Reshaping an Antibody Fv Against a DUF2577 Family Protein

The surface covered by this antibody Fv belongs to a DUF2577 family protein from Cellulosilyticum. It consists of short strands and their connecting loops, with hydrophobic side chains among polar ones and an acidic patch at one edge. All structures and binding outcomes here come from computation, and none has been measured.

Target: MINNPYNGILSIIKQQNNTSSPAVVIGKVISNNPLSVSIGELFLDREDLMVNENIKGFNQGDTLAMVPTSNKQKYIILCKVVNL

Starting Fv: VH: DVQLQESGPSLVKPSQTLSLTCSVTGDSITSGAWSWIRKFPGNRLEYMGYVASEENTYYNPSLKSRISITRDTSKNQYYLDLNSVTTEDTATYYCANNQLSYWGQGTLVTVSA VL: DIVLTQSPATLSVTPGNSVSLSCRASQSIRRKLHWYQQKSHESPRLLIKFADELESGIPSRFSGSGSGTDFTLSINSVETEDFGMYFCQQSLLLPATFGGGTKLEIK

Predicted structure:
């Protein structure tokens, strides 16, 4: 069982390199009530997001590791990330 | 209910900085992102940008580096600064929440010598 | 930027009749299309969000439809307070963009 979301992200990246899907993308929290997220110019709102239920909350400016669903109608928020 | 109200000068000279204030009541500005939109003569609307925090802003590329949107959480206000204005910046300026569901009443700013 | 083209530019209607307003996007915006009314000397008022969701407090004579690139705002039995400007707005990509508007006026 993966307790570390960083290891989950790495597994997805390896699958991307060996197959054509999915790619991990970085999102930025625009607002937290209601939740909205941008990926570059792409604006994501309530219709676009699925959230890891273990995340306790979001703050404006949080950086997120995300993956699209296979049909790209949704983006799954995997975890919050920070730059070191 | 959230209410927004623009304030600032109605006349600005070319080359000066246009500065506007949006006062927000009924919600804390730290709970979301807050936008500026303008409407030109002839009914063209332009989204200018938003502020969510000091490190989370968006500016329309059409405004390049002329625009700055900032906030003061202690006053529950956010601000528009538009540098180096020309007569083409004459418009009615609106503040709005990020969802564009609550709008201020708008303030006409005329840029004229 | 995503361009939204509204047609017609002006629509004249006798109160009591029904009308439809068109908004066409330059690329698919899925259902990320919103409709606003703006009367003289007022700020824009959100009517329809996400193509077909009626905003709270908006009369049920307003409805929206469409997805992808073609969207329609319908007003069933136009009332005198409905005259004014109507704008569509997309929220798929930043910056948000607006259509050029349709003026609804009395015939």
């Amino acid at each position: 069982m993966i307790n570390n979301p960083y290891n989950g992200i790495l597994s997805i990246i390896k699958q991307q390199n060996n197959t054509s899907s999915p790619a991990v993308v970085i999102g930025k929290v625009i607002s937290n009530n209601p939740l909205s997220v941008s990926i570059g110019e792409l604006f994501l709102d309530r219709e676009d997001l699925m959230v890891n239920e273990n995340i306790k909350g979001f703050n404006q400016g949080d950086t997120l590791a995300m993956v699209p669903t296979s049909n790209k109608q949704k983006y799954i928020i995997l975890c919050k990330v920070v730059n070191l | 209910d959230v209410q927004l109200q623009e304030s600032g000068p109605s006349l600005v000279k070319p080359s000066q900085t246009l500065s506007l204030t949006c006062s927000v009541t009924g919600d804390s500005i730290t709970s979301g992102a807050w936008s500026w939109i303008r409407k030109f003569p002839g009914n063209r609307l332009e989204y200018m940008g938003y502020v969510a925090s000091e490190e989370n802003t968006y500016y329309n590329p059409s405004l390049k580096s002329r625009i700055s949107i900032t906030r003061d959480t202690s006053k529950n206000q956010y601000y528009l600064d538009l540098n180096s204005v020309t007569t083409e910046d004459t418009a009615t300026y609106y503040c709005a929440n990020n969802q564009l569901s609550y709008w201020g009443q708008g303030t006409l700013v005329t840029v004229s010598a | 930027d995503i361009v939204l083209t509204q047609s017609p530019a002006t629509l004249s209607v006798t109160p009591g009749n029904s009308v439809s307003l068109s908004c066409r996007a330059s690329q698919s915006i899925r259902r990320k299309l919103h409709w606003y009314q703006q009367k003289s000397h007022e700020s824009p008022r959100l009517l329809i969000k996400f193509a077909d969701e009626l905003e709270s407090g908006i009369p049920s004579r307003f409805s929206g439809s469409g997805s992808g690139t073609d969207f329609t705002l319908s007003i069933n039995s136009v009332e005198t307070e409905d005259f004014g400007m109507y704008f569509c707005q997309q929220s798929l990509l930043l910056p948000a963009t607006f259509g050029g508007g349709t003026k609804l006026e009395i015939k």

Binder residues are marked HC (heavy chain) or LC (light chain), and unmarked residues belong to the target. Numbering is sequential along each chain. Each candidate is made from, and compared with, the best design so far, called the baseline.

1. For the HC Tyr50Leu candidate, we would expect weaker binding than the baseline's. The tyrosine, in CDR-H2, packs against Ile30, and with leucine no reliable pose emerges. The smaller side chain may fill this space poorly.

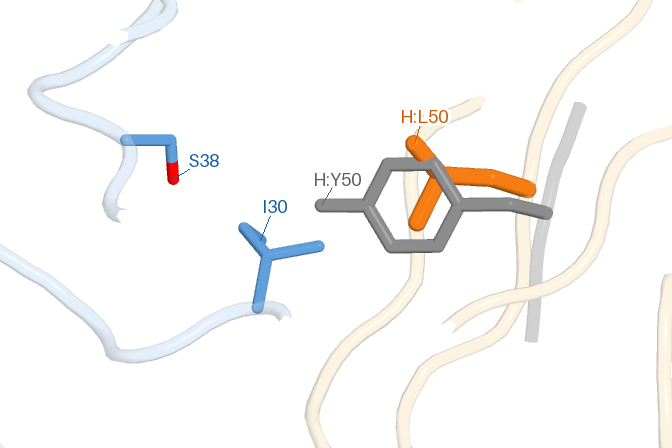
HC Tyr50Leu near Ile30 and Ser38, with the old side chain gray, the new one orange and target residues blue. Dashes in these pictures mark polar contacts in a single prediction; a bond that most other predictions lack is treated as absent in the text.

2. LC Phe50Met with LC Leu94Pro is expected to weaken binding. LC Phe50 lies against Asp45 and Glu47, while LC Leu94 in CDR-L3 forms a backbone hydrogen bond with Glu41. Proline lacks an amide hydrogen and could disrupt that pairing, but the candidate's pose is too uncertain to tell.

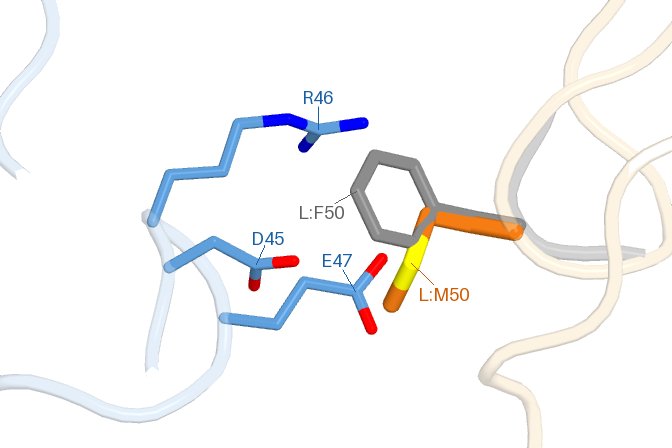
LC Phe50Met near Asp45, Arg46 and Glu47, overlaid on the earlier pose.

3. HC Ser31Ala, Glu55Ile and Gln99Asp with LC Leu92Gly leave the Fv a weaker predicted binder. In the baseline, HC Ser31 grazes the target, HC Glu55 makes a backbone hydrogen bond to Lys28, HC Gln99 rests on Pro34, and LC Leu92 meets Leu42 and Phe43. No dependable pose shows which change matters.

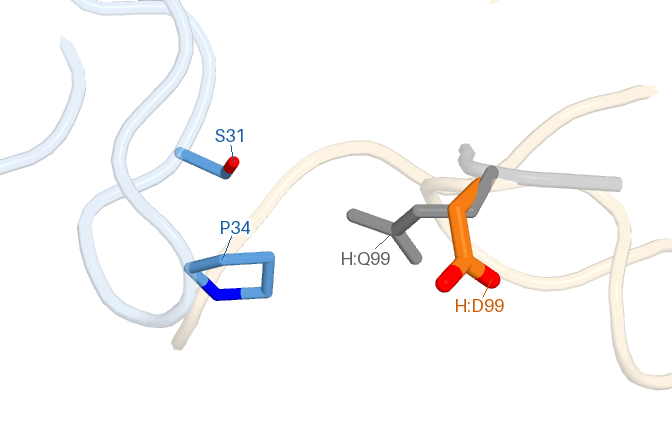
HC Gln99Asp near Ser31 and Pro34, overlaid on the earlier pose.

4. Should LC Ala96Arg be adopted, the target is predicted to be held more tightly. Alanine makes no steady contact, whereas arginine reaches Phe43, whose ring suits its long, flat-tipped side chain. LC Lys32 also gains a hydrogen bond to the Phe43 backbone. This candidate becomes the baseline.

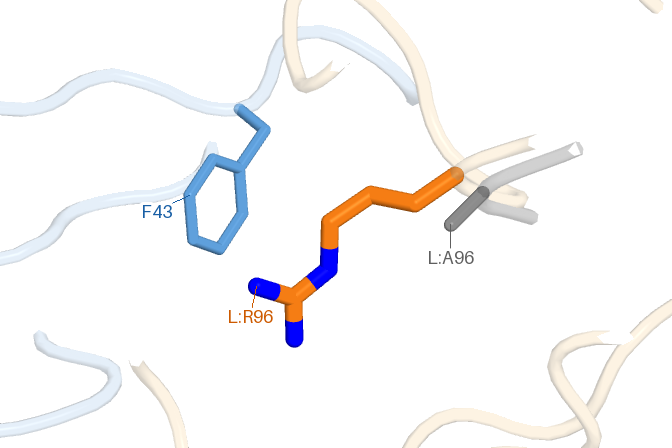
LC Ala96Arg beside Phe43.

5. For HC Ser31Asn, Gly32Ser and Tyr58Leu with LC Leu93Phe, we would expect much stronger binding. In CDR-H1, HC Asn31 now packs on Asn32 and pairs with its backbone, plausibly anchoring the loop. HC Ser32 retains the backbone bond to Gln60, LC Phe93 still packs on Leu42, and HC 58 has no steady contact either way. The credit cannot be divided, and all four mutations carry forward.

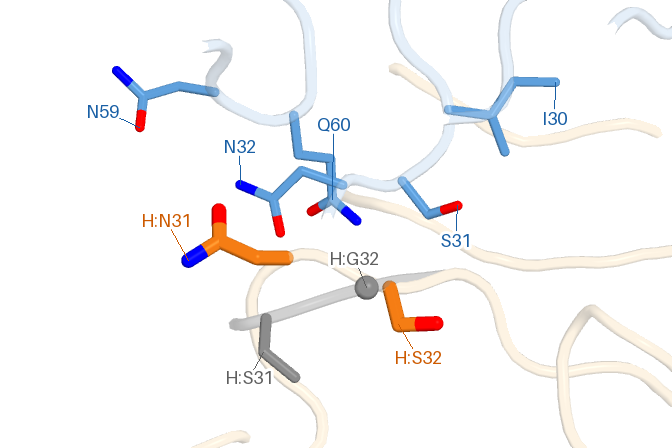
HC Ser31Asn and Gly32Ser near Ile30, Ser31, Asn32, Asn59 and Gln60.

6. HC Gln99Phe with LC Pro95Gln is expected to improve binding. In CDR-H3, glutamine packs only on Pro34, but phenylalanine also covers Ser36 and Phe43. LC Ser91 settles against Phe43 too, while LC 95 remains without steady contact. Burial of the target's ring may explain the gain, although neither mutation is tested alone. Both join the baseline.

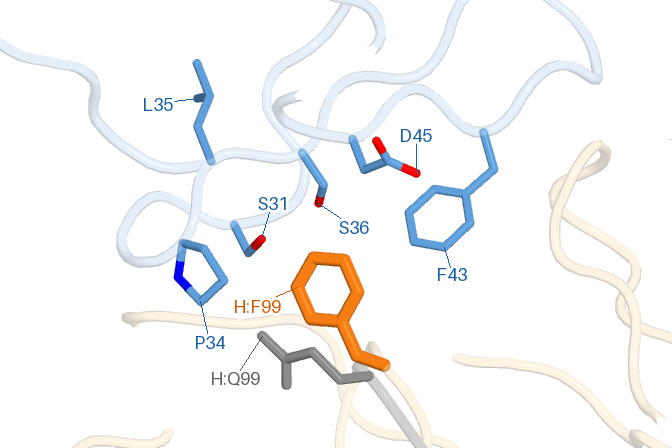
HC Gln99Phe near Ser31, Pro34, Ser36 and Phe43.

7. HC Ser32Phe and Phe99Tyr with LC Lys32Asn and Phe50Lys make a weaker predicted binder. HC Tyr99 adds hydrogen bonds to the backbone of Pro34 and Ser36, and LC Lys50 forms salt bridges with Asp45 and Glu47. However, LC Asn32 gives up the salt bridges to Asp45 and Asp48, HC Phe32 loses the Gln60 bond, and LC Arg96 leaves Phe43. The new contacts apparently do not compensate.

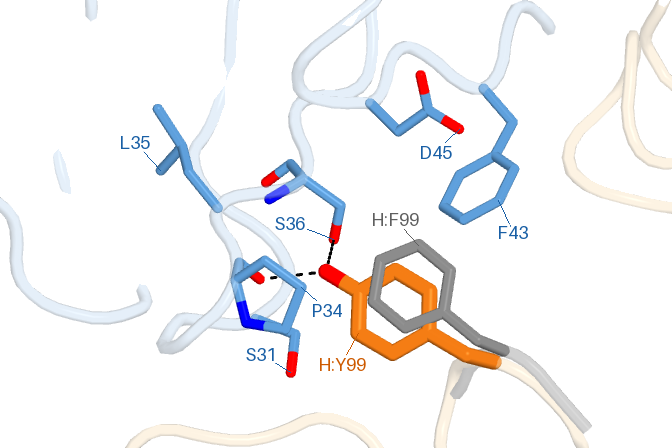
HC Phe99Tyr near Pro34, Ser36 and Phe43.

8. With HC Tyr50His and LC Leu92Thr, Phe93Gln and Leu94Phe, the target is predicted to be held far more weakly. LC Thr92 loses the backbone bond to Phe43, LC Gln93 no longer packs on Glu41 and Leu42, and HC His50 loses a faint contact with Ile30. LC Phe94 reaches Ile30 but forfeits the backbone bond to Glu41, suggesting that CDR-L3 has come unpaired from the target.

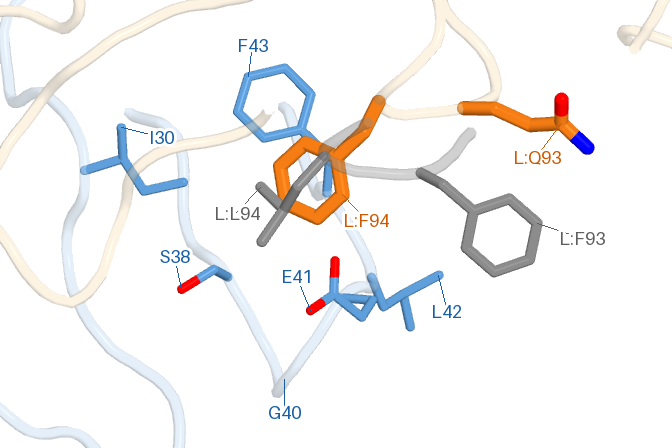
LC Leu94Phe and Phe93Gln near Ile30, Glu41, Leu42 and Phe43.

9. For the HC Ser32Gly reversion, we would expect binding on par with the baseline's. HC 32 and the framework residue HC Arg71 both lose hydrogen bonds to Gln60, while HC Tyr50 regains Ile30. Serine therefore seems dispensable, but the baseline retains it.

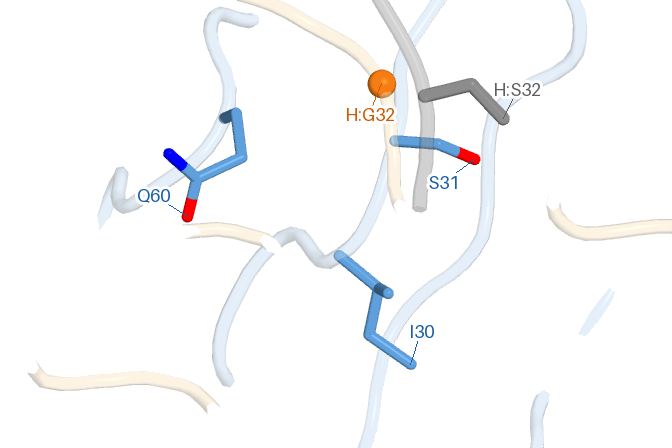
HC Ser32Gly near Ile30, Ser31 and Gln60.

10. HC Thr30Asn and Asn31Gln with LC Phe93Trp and Leu94Asn are expected to weaken binding greatly. HC 30 stays peripheral, and HC Gln31 adds hydrogen bonds to Asn32, Asn59 and Gln60. LC Trp93 loses Glu41, however, and LC Asn94 keeps its backbone pairing but loses leucine's packing on Ser38 and Leu42. Polar gains seem a poor exchange for that fit.

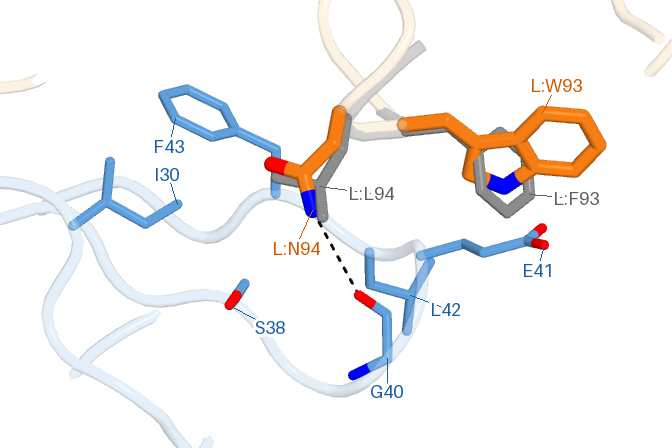
LC Leu94Asn and Phe93Trp near Ser38, Gly40, Glu41 and Leu42.

11. LC Phe93Ile and Leu94Thr leave the Fv a weaker predicted binder. The backbone bond to Glu41 survives, but neither new residue packs on Leu42, and the shorter threonine also misses Ser38. Reduced coverage of this strand is a plausible cause.

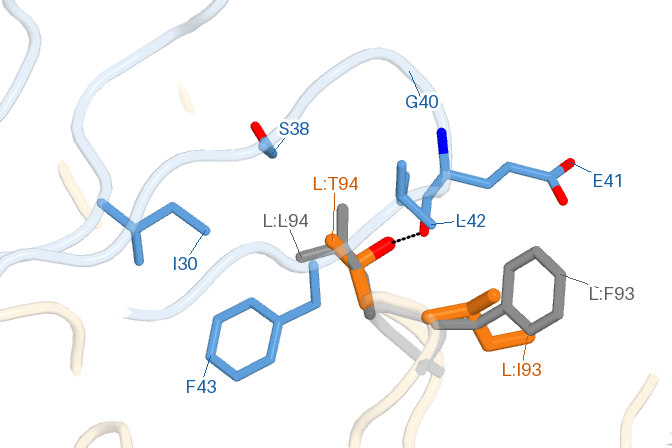
LC Leu94Thr and Phe93Ile near Ser38, Glu41, Leu42 and Phe43.

12. Should HC Asn31Asp and Ala33Ile be adopted with LC Phe50Tyr and Leu94Ile, the predicted hold on the target is far weaker. HC Asp31 keeps the Asn32 pairing, HC Ile33 gains Ile30 and Phe43, and LC Tyr50 hydrogen-bonds to Asp45. Yet LC Ile94 misses Ser38 and Leu42, and the heavy chain loses contacts with Gln60 and Ser36. Shape may matter at LC 94 as well as hydrophobicity.

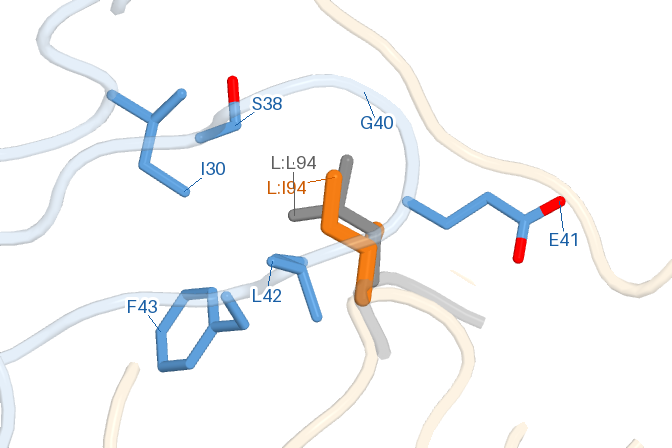
LC Leu94Ile near Ser38, Glu41, Leu42 and Phe43.

13. For LC Ser91His, we would expect weaker binding. Histidine trades serine's packing on Phe43 for a hydrogen bond to Asp45, and HC Ala52 stops packing on Gln60. Contact with the ring appears to be worth more than the new polar bond.

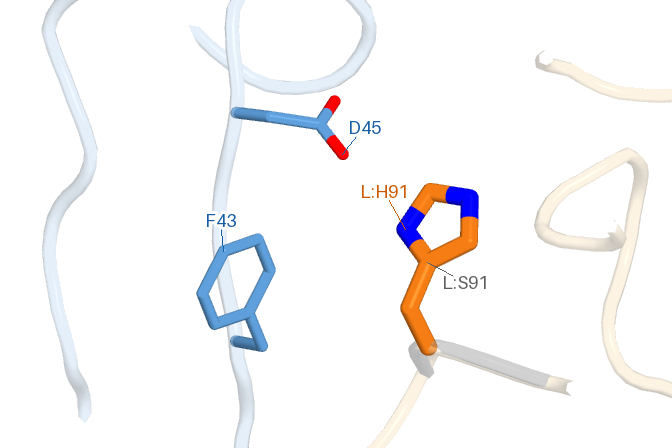
LC Ser91His near Phe43 and Asp45, with the old binder overlaid on the new pose.

14. The LC Phe93Leu reversion is expected to leave binding about as it is. Leucine keeps Glu41 and releases Leu42, so the ring seems unnecessary here. This also points toward LC 94 as the source of the loss in candidate 11. The baseline is unchanged.

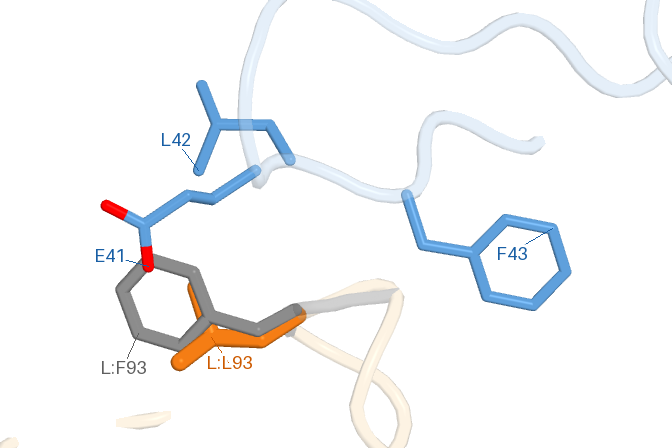
LC Phe93Leu near Glu41, Leu42 and Phe43.

15. HC Phe99Ile with LC Phe50Val, Ser91Leu and Phe93Val gives a roughly equal predicted binder. HC Ile99 only brushes Phe43, and LC Val50 only brushes Asp45 and Glu47. LC Leu91 packs on Phe43, LC Val93 keeps Glu41, and HC Asn31 and Asn56 gain bonds to Gln60 as others lapse. Gains may offset losses, and the baseline stays.

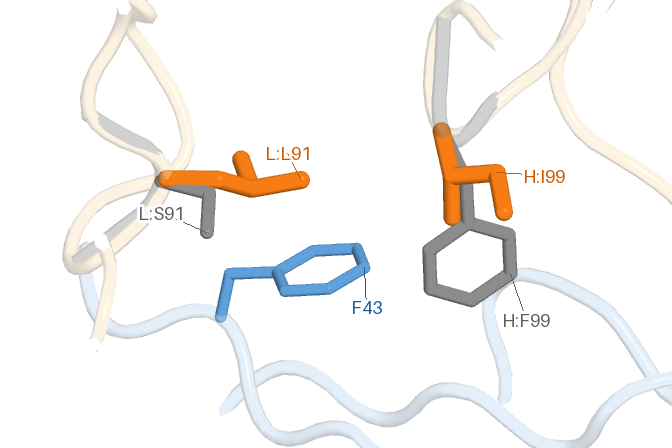
HC Phe99Ile and LC Ser91Leu beside Phe43, with the old binder overlaid on the new pose.

16. With HC Tyr50Phe and LC Leu92Ile, the target is predicted to be held about equally tightly. HC 50 still grazes Ile30, so its hydroxyl seems expendable. LC 92 still bonds to Phe43 through the backbone, which isoleucine can supply as well as leucine. Neither mutation is kept.

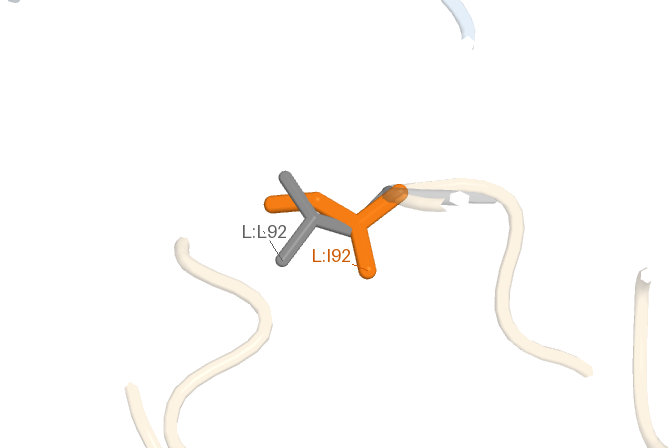
LC Leu92Ile, with no target residue close enough to be drawn.

17. For HC Asn98Tyr with LC Leu94Arg, we would expect much weaker binding. HC Tyr98 keeps a hydrogen bond to Ser36 and gains Ile30, but loses Ser31 and Phe43. LC Arg94 loses Ser38 and Leu42, and several heavy-chain bonds to Gln60 disappear. Either larger side chain could be unseating the Fv.

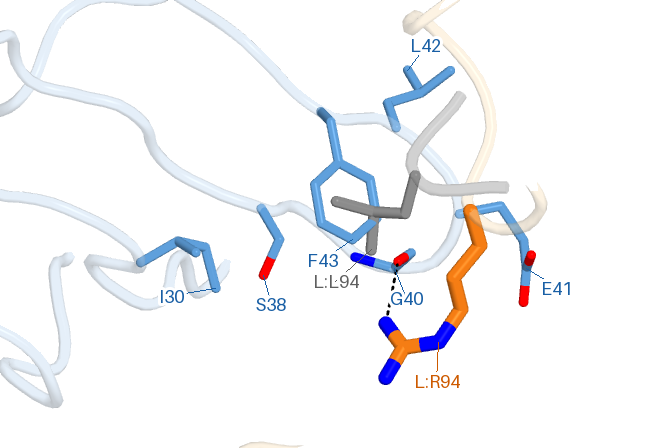
LC Leu94Arg near Ser38, Glu41, Leu42 and Phe43.

18. HC Ala52Gln, Ser53Asn and Phe99Tyr with LC Leu94Asn are expected to weaken binding greatly. The mutations enlarge the CDR-H2 residues beside Gln60 and add polarity at two positions that pack on Phe43. Crowding or poorer burial is possible, but the pose is too uncertain to explain the result.

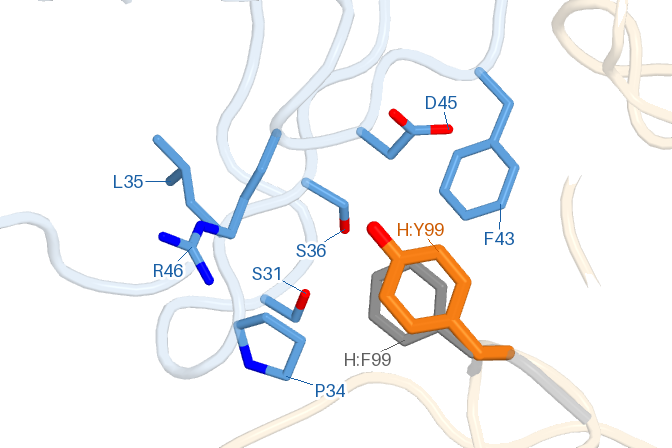
HC Phe99Tyr near Pro34, Ser36 and Phe43, overlaid on the earlier pose.

The best design is candidate 6, which carries HC Ser31Asn, Gly32Ser, Tyr58Leu and Gln99Phe with LC Leu93Phe, Pro95Gln and Ala96Arg. Its interface is modelled with confidence, and its predicted binding is far stronger than that of the starting Fv.

Final Fv: VH: DVQLQESGPSLVKPSQTLSLTCSVTGDSITNSAWSWIRKFPGNRLEYMGYVASEENTLYNPSLKSRISITRDTSKNQYYLDLNSVTTEDTATYYCANNFLSYWGQGTLVTVSA VL: DIVLTQSPATLSVTPGNSVSLSCRASQSIRRKLHWYQQKSHESPRLLIKFADELESGIPSRFSGSGSGTDFTLSINSVETEDFGMYFCQQSLFLQRTFGGGTKLEIK

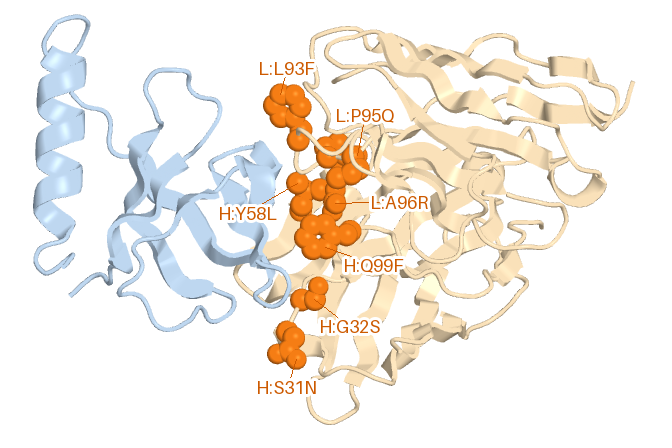
The final complex, with the target pale blue, the binder pale orange and side chains that differ from the start as orange spheres.

The predictions favor a binder that surrounds Phe43, using arginine at LC 96, asparagine at HC 98, serine or a nonpolar residue at LC 91, and a hydrophobic residue such as phenylalanine at HC 99. They favor backbone pairing of LC 92 with Phe43, LC 94 with Glu41, and HC Asn31 with Asn32. Small residues at HC 32 and 52 suit Gln60, while LC Arg30 and Lys32 complement the acidic patch. HC 50 appears to prefer tyrosine or phenylalanine, and LC 93 tolerates several nonpolar side chains.

The predictions argue against replacing LC Leu94, since every candidate that does so fares worse, although always alongside other mutations. They also discourage breaking the CDR-L3 backbone pairing or giving up close packing merely to add hydrogen bonds.